# Side-chain edits in a nanobody designed against a PaaR repeat-containing protein

The target is a bacterial PaaR repeat-containing protein.

Target sequence, possibly a single domain: MPPAARIGDKISHLATGVTPGPPTGTIGPPGGQALPPGTPGGPLLGVSSVLIGGKPAAVVGTVCVCEKPPQHAVLLLTNRIVPAVPPPLRRVLIGGHQAARRGDATTCKAVVSTGATTVLIGG

Starting nanobody, numbered sequentially along the chain: QVQLQESGGGLVAAGGSLRLSCAASGNISSNYPVGWYRQAPGKERELVASIDGYGYTYYADSVKGRFTISRDNAKNTVYLAMASLKPEDTAVYYCAALEVDYSNYYIIIDLDYMYWGQGTQVTVSS

Computed backbone of the complex, before any changes:
Amino acid sequence: MPPAARIGDKISHLATGVTPGPPTGTIGPPGGQALPPGTPGGPLLGVSSVLIGGKPAAVVGTVCVCEKPPQHAVLLLTNRIVPAVPPPLRRVLIGGHQAARRGDATTCKAVVSTGATTVLIGG
Amino acid sequence: QVQLQESGGGLVAAGGSLRLSCAASGNISSNYPVGWYRQAPGKERELVASIDGYGYTYYADSVKGRFTISRDNAKNTVYLAMASLKPEDTAVYYCAALEVDYSNYYIIIDLDYMYWGQGTQVTVSS
């Protein structure tokens, strides 16, 4: 069962085959900037009412910042954790959204590469 | 099909200012992320600034505080205002746009299919 993902966990592109390379970015909003009010779409900032290892839980739809390769930074709020394929039969919901975990993909084809080892997410 | 037209490049003295424009054809107004990239001779193309459909912006550290990206929805145009220009800013500047459906955050996007302009030269003399 993969570890749960949180705001502040890392994303990586796959280096060889299915092995994550070095971190290319971070789950959460771009550092030091507030998101615009009324931003449409899913739970861009994660679920702050649920803390995992002291950090807000990440869910499908949570924004990620990817800076490597540099062209991925153009995505800004478009870069998000996406649902697994094939769809999970049973994934726990956090704040009404599928919980994110290590191994989940992002819009830019990165994968979540860290997580809270004390909290494992099935599905 | 989307086409991008850059303008506003040229020769300018160090400390000067220029404003680049990226005019888009088609219906890609406020919904598409747009990035300004630059490439100097012998160097890799780098992202300089970007703006997305939510109005959120990014600046590379080398230009932060000197460059400003903005969008004019009525003109379907993205601007890069460049101030306090340095010789190190000399490069060909490209705008690029990515078609995005913001109503569906389940989509993986292949950035190899960005639309690119032809580029505009910026030369900063000492």

Every structure and outcome described here is a computed view of the interface, not a laboratory measurement.

## G35M and I51W

The first mutant enlarges binder Gly35 in CDR1 and Ile51 in CDR2, which only graze target Val74 and Leu76, respectively. The predicted outcome is a large loss of affinity relative to the starting design, which remains the reference until a mutant improves on it. No reliable bound arrangement emerges. Crowding is a plausible cause, but either edit could be responsible.

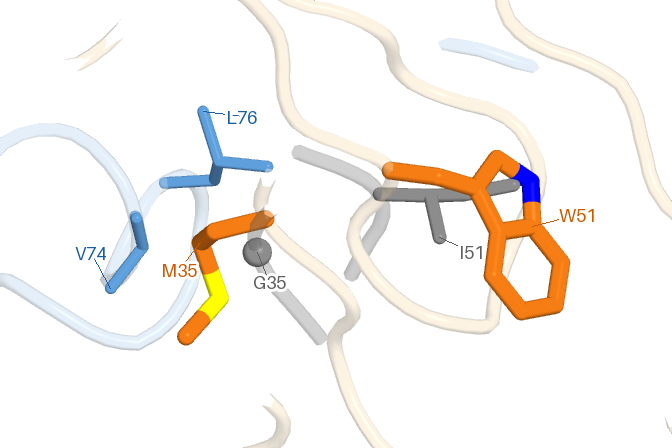
G35M and I51W near target Val74 and Leu76, with old side chains in gray, new ones in orange and target residues in blue. In every panel, a dashed line is a polar contact in that particular model; the description keeps to bonds found in a majority of the models.

## Y105W and Y106K

In the binder's CDR3, Tyr105 lies against target Arg80, and Tyr106 against target Val60 and Pro83. The first becomes a larger aromatic residue and the second a flexible cation. The computed call on binding is unfavorable. The complex cannot be modelled with confidence, and the effects of the two edits cannot be separated.

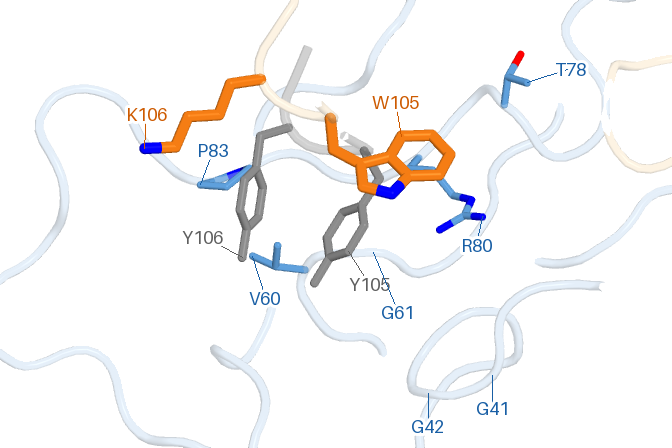
Y105W and Y106K, with target residues including Val60, Arg80 and Pro83.

## Y106I

Here binder Tyr106 alone changes, trading the ring that meets target Val60 and Pro83 for a branched aliphatic group. This mutant is predicted to bind much more weakly than the reference. Its placement is uncertain, but the result suggests that hydrophobicity is insufficient here without the reach or shape of tyrosine.

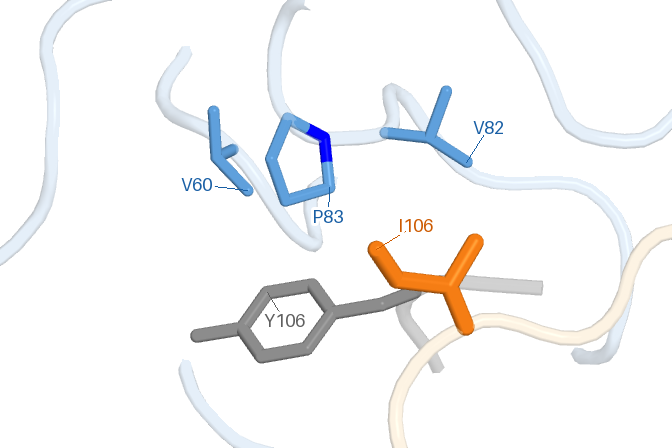
Y106I beside target Val60, Val82 and Pro83.

## Y54F and Y106K

Binder Tyr54 in CDR2 touches target Pro40 and Leu77 and hydrogen-bonds to target Arg80. Its hydroxyl is removed, while lysine replaces binder Tyr106 next to target Val60 and Pro83. The prediction is a loss of affinity, with no dependable model of the complex. Losing the hydrogen bond, the ring at 106, or both could account for it.

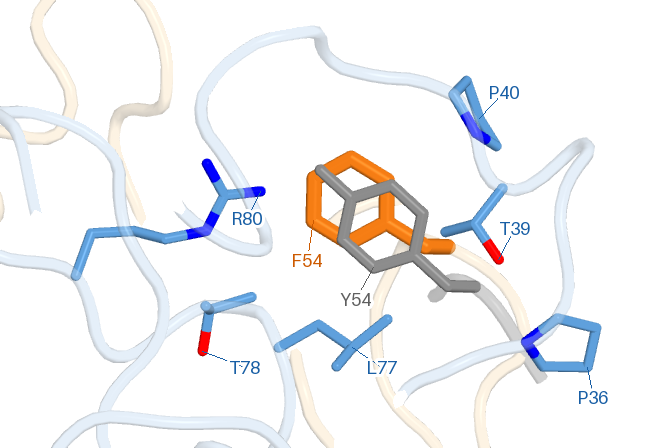
Y54F, with target residues including Pro40, Leu77 and Arg80.

## I108M

Binder Ile108 in CDR3 rests on target Val82 and Lys109 and is exchanged for unbranched methionine. The modelled effect on binding is neutral, and the reference keeps isoleucine. Methionine reaches the same two residues, so this site appears to accept more than one nonpolar shape of similar size.

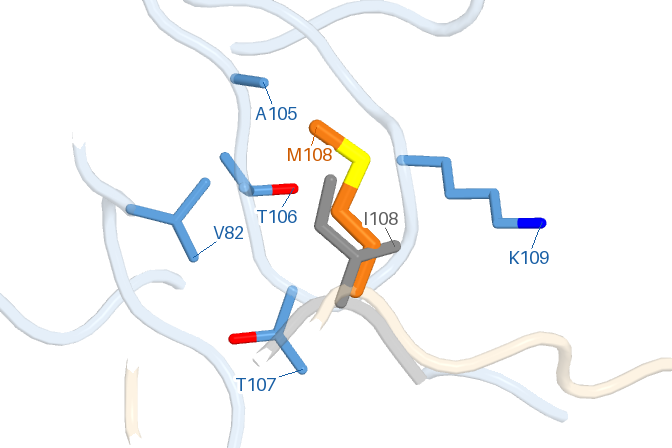
I108M, with target residues including Val82 and Lys109.

## D110W

Binder Asp110 in CDR3 forms a salt bridge with target Lys109, and this edit substitutes a bulky, uncharged indole. The mutant is expected to bind far more weakly than the reference. No trustworthy complex is obtained, leaving both the lost charge pair and the added bulk as possible causes.

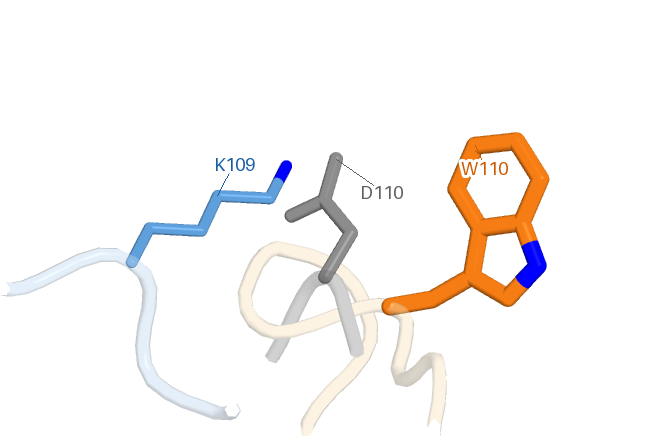
D110W next to target Lys109.

## P33F

Phenylalanine replaces binder Pro33 in CDR1, which sits against Val74 in a target helix. The predicted outcome is a large drop in affinity, and the binder has no well-defined position on the target. The phenyl ring may be too big for this contact, or the loop may depend on proline's restricted backbone.

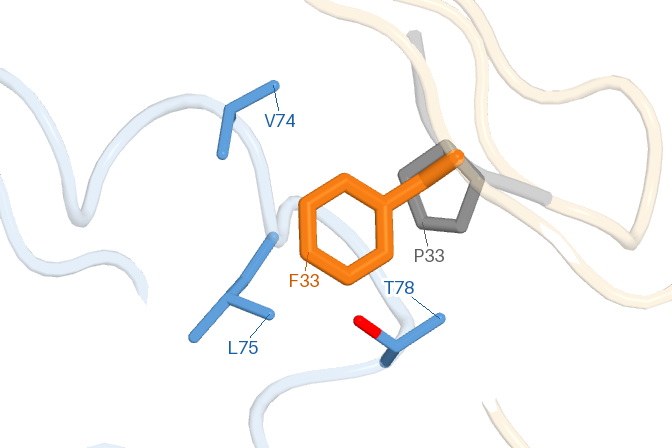
P33F near target Val74, Leu75 and Thr78.

## Y58M and Y105W

Binder Tyr58 in CDR2, which contacts target Leu76, becomes methionine, and binder Tyr105, which contacts target Arg80, becomes tryptophan. The computed call on binding is favorable, and this mutant becomes the reference.

Met58 keeps target Leu76 and adds Pro30, while Trp105 spans target Gly61, Arg80 and Pro83. Elsewhere, binder Tyr54 shifts from target Pro40 to Pro43, and binder Tyr102 settles against target Thr78. Broader packing by the flexible thioether and the larger ring probably helps, although neither edit can be credited separately. The earlier loss with Y105W and Y106K now seems more likely to reflect the lysine.

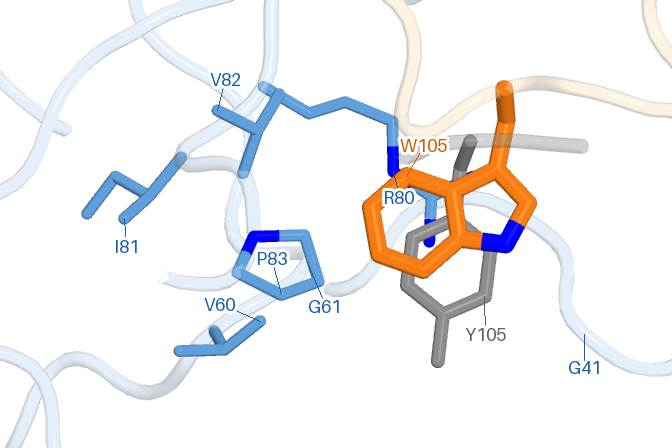
Y105W, with target residues including Gly61, Arg80 and Pro83.

## Y106K

In the new reference, binder Tyr106 leans on target Pro83, and lysine is now introduced alone. This binder is predicted to bind much more weakly than the reference.

Lys106 still reaches target Pro83, but two hydrogen bonds disappear: one from binder Tyr102 to target Thr78, and one between the backbones of binder Ile109 and target Thr107. Some packing is gained, including that of binder Pro33 and Leu98 on target Val74. The tyrosine may help position CDR3 as a whole.

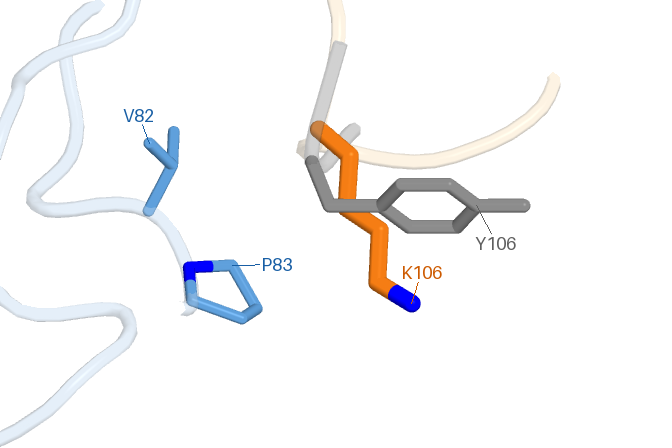
Y106K beside target Val82 and Pro83.

## T57I

Binder Thr57 in CDR2 makes only glancing contact with target Gln33 and Leu76. Isoleucine preserves its branching but removes its hydroxyl. The predicted outcome is a gain of affinity, so T57I joins Y58M and Y105W in the reference. Ile57 merely brushes target Leu76, and the contacts do not explain the improvement. An indirect effect on the shape of CDR2 is possible.

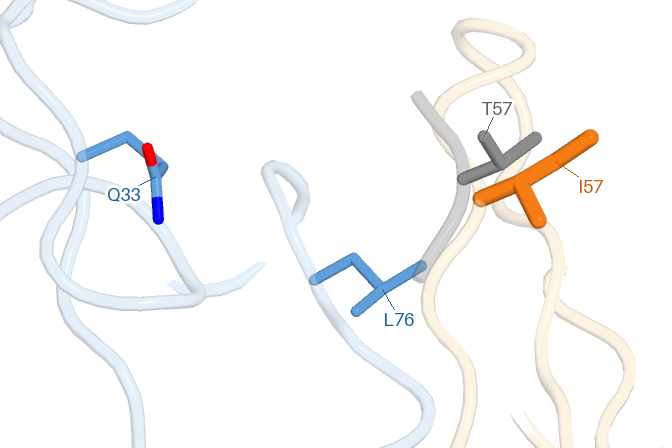
T57I near target Gln33 and Leu76.

## Y54F

Binder Tyr54 now lies against target Pro43 and Leu77, and this edit removes only its hydroxyl. The modelled effect on binding is unfavorable. Phe54 retains target Leu77 but exchanges Pro43 for Pro40, and binder Trp105 loses target Pro83. The hydroxyl may help orient the ring, even though the reference shows no steady hydrogen bond from it to the target.

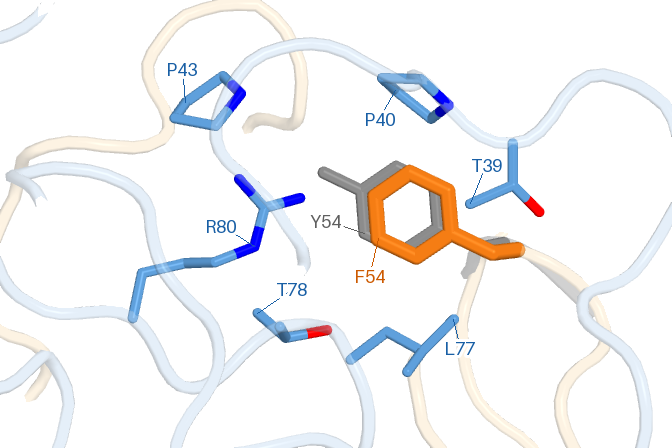
Y54F, with target residues including Pro40, Pro43 and Leu77.

## Y54F and Y106K

This pair is now applied to the current reference, where binder Tyr54 meets target Pro43 and Leu77 and binder Tyr106 meets target Pro83. The mutant is expected to bind far more weakly.

Phe54 again contacts target Pro40 and Leu77, while Lys106 finds no consistent partner. Binder Tyr37, Trp105 and Ile108 lose their packing against target Gln71, Gly61 and Val82, respectively, although binder Ile107 and Ile109 gain contacts. The predicted penalty exceeds that of Y54F alone, which points to an added cost from the lysine.

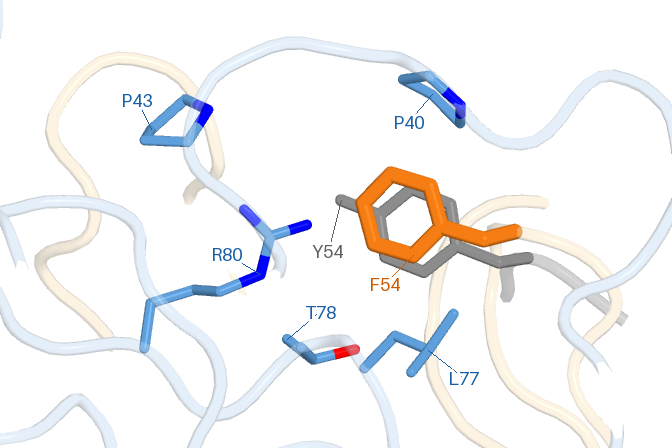
The Y54F edit of this pair, with target residues including Pro40, Pro43 and Leu77.

## G35R and I57F

Binder Gly35 and Ile57 scarcely reach target Val74 and Leu76, respectively, and both receive larger side chains. The prediction is a large loss of affinity, without a credible bound structure. Arginine may force bulk and charge into a tight space beside the target helix, but the phenylalanine could also contribute.

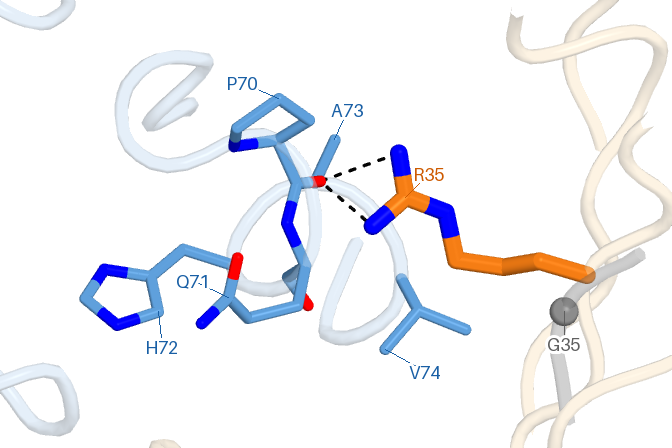
G35R beside target residues Pro70 to Val74.

## Y106K

The single lysine edit is repeated with Ile57 present in the binder, again replacing the ring that rests on target Pro83. The computed call on binding is strongly unfavorable.

Lys106 keeps that contact, but binder Trp105 moves from target Pro83 to Val60, binder Tyr54 moves from target Pro43 to Pro40, and binder Met58 loses target Pro30. Although the details differ from the earlier single edit, both suggest that lysine disturbs contacts beyond its own site.

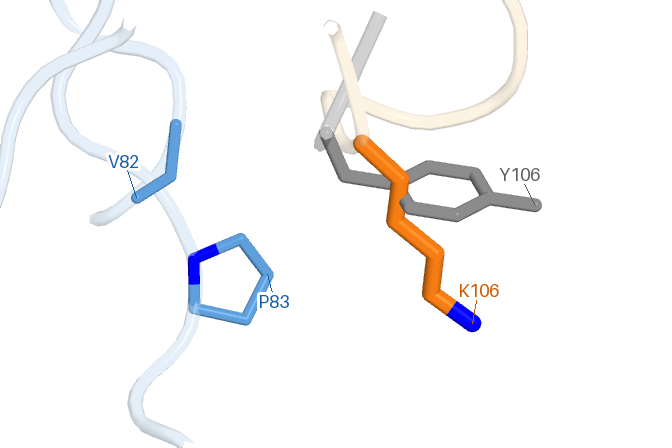
Y106K with target Val82 and Pro83.

## G35F and W105Q

Phenylalanine replaces binder Gly35, at the margin of target Val74. Glutamine replaces binder Trp105, which covers target Gly61, Arg80 and Pro83. This binder is predicted to bind much more weakly than the reference and cannot be placed reliably. Crowding at 35 and the loss of a broad aromatic face at 105 are both reasonable explanations.

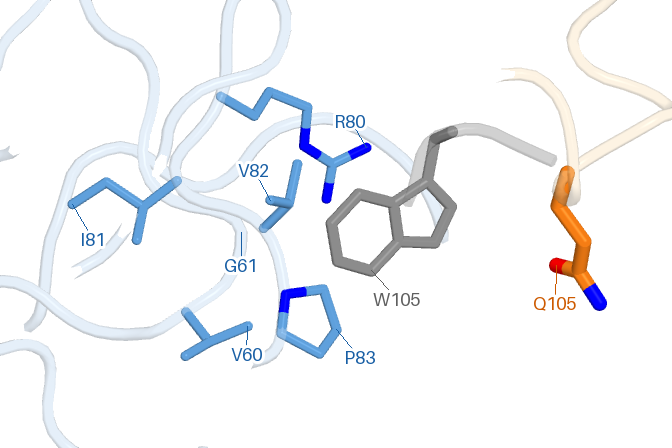
W105Q, with the mutant laid onto the reference's pose, near target Gly61, Arg80 and Pro83.

## I57S and I108Y

Binder Ile57, in marginal contact with target Leu76, becomes a small polar serine. Binder Ile108, against target Val82 and Lys109, becomes tyrosine. The predicted outcome is a loss of affinity.

Ser57 still grazes target Leu76, and Tyr108 keeps both partners while adding target Ala105, so the contacts offer no clear cause. Giving up the beneficial isoleucine at 57 may matter, though a cost from the larger ring cannot be excluded.

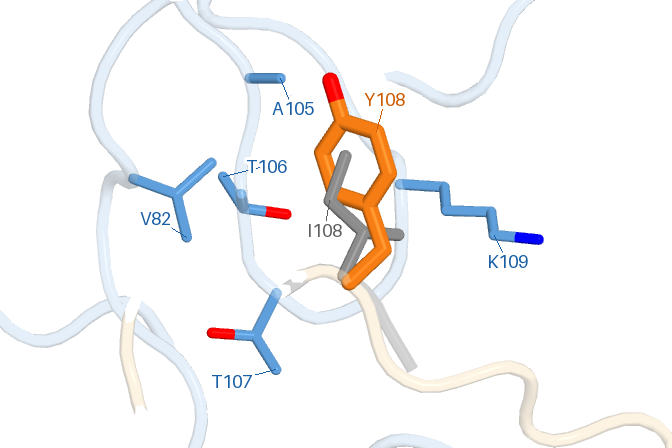
I108Y, with target residues including Val82, Ala105 and Lys109.

## Y102F

Binder Tyr102 in CDR3 both rests against target Thr78 and hydrogen-bonds to it. With its hydroxyl removed, the modelled effect on binding is strongly unfavorable.

Phe102 has no persistent target contact. Binder Met114 also loses target Val74, while binder Pro33 gains target Leu75 and binder Trp105 gains a backbone hydrogen bond with target Thr107. The hydroxyl probably tethers the ring, so that removing it costs the packing as well.

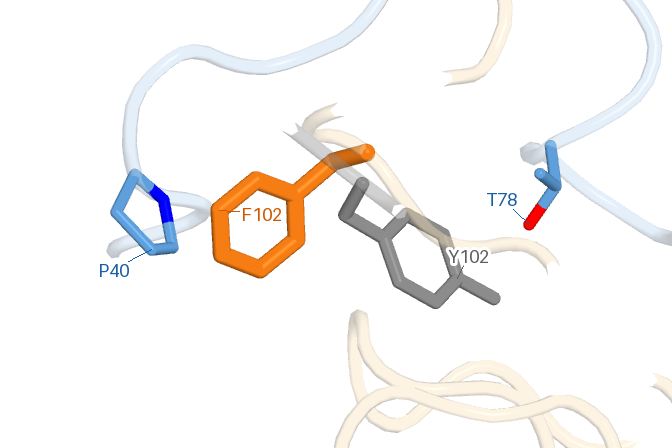
Y102F near target Pro40 and Thr78.

## G35L and Y106F

Leucine replaces binder Gly35, which hardly contacts target Val74, and binder Tyr106, on target Pro83, loses its hydroxyl. The mutant is expected to bind far more weakly than the reference, and its bound arrangement is unresolved. Every mutant that enlarges position 35 fares similarly, which casts suspicion on the leucine without showing that Y106F is harmless.

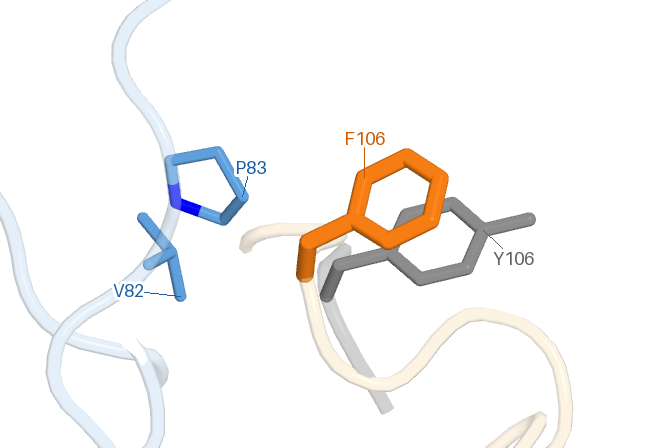
Y106F beside target Val82 and Pro83.

## The resulting design

The best design overall carries T57I, Y58M and Y105W. It is predicted to bind far better than the starting nanobody, and its interface is modelled with moderate confidence.

Final sequence: QVQLQESGGGLVAAGGSLRLSCAASGNISSNYPVGWYRQAPGKERELVASIDGYGYIMYADSVKGRFTISRDNAKNTVYLAMASLKPEDTAVYYCAALEVDYSNWYIIIDLDYMYWGQGTQVTVSS

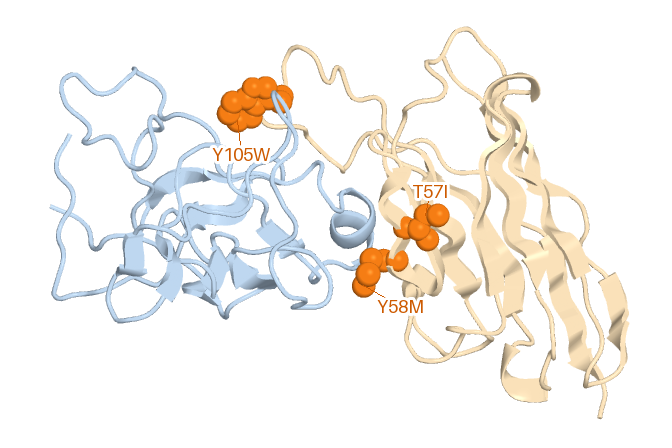
The whole final complex, with the target in pale blue, the binder in pale orange and the T57I, Y58M and Y105W side chains as orange spheres.

## What this target wants from a binder

The predictions favor broad nonpolar packing secured by a few hydrogen bonds. Binder Pro33, Tyr37, Leu47, Ser50, Leu98, Leu111 and Met114 surround the target helix from Gln71 to Leu75, although only Pro33 among these is tested. In CDR2, the favored design sets Asp52, Tyr54, Tyr56 and Met58 against target Leu76 and Leu77 and nearby prolines. Tyrosine is preferred to phenylalanine at 54, and isoleucine to threonine at 57 despite minimal contact.

In CDR3, the models favor the hydroxyl of Tyr102 at target Thr78, tyrosine at 106 against target Pro83 and, in combination with Met58, a broad tryptophan at 105 across target Gly61, Arg80 and Pro83. Binder position 108 accepts isoleucine or methionine, and the backbone of binder Ile109 pairs with that of target Thr107.

The predictions argue against removing the binder's hydroxyls at 54 or 102, placing lysine or isoleucine at 106, or introducing phenylalanine at 33. Tryptophan at 110 is also disfavored, although the starting salt bridge there is absent from the final contacts. Glycine remains the safest predicted choice at 35, with the caveat that each larger residue there is tested only alongside a second edit.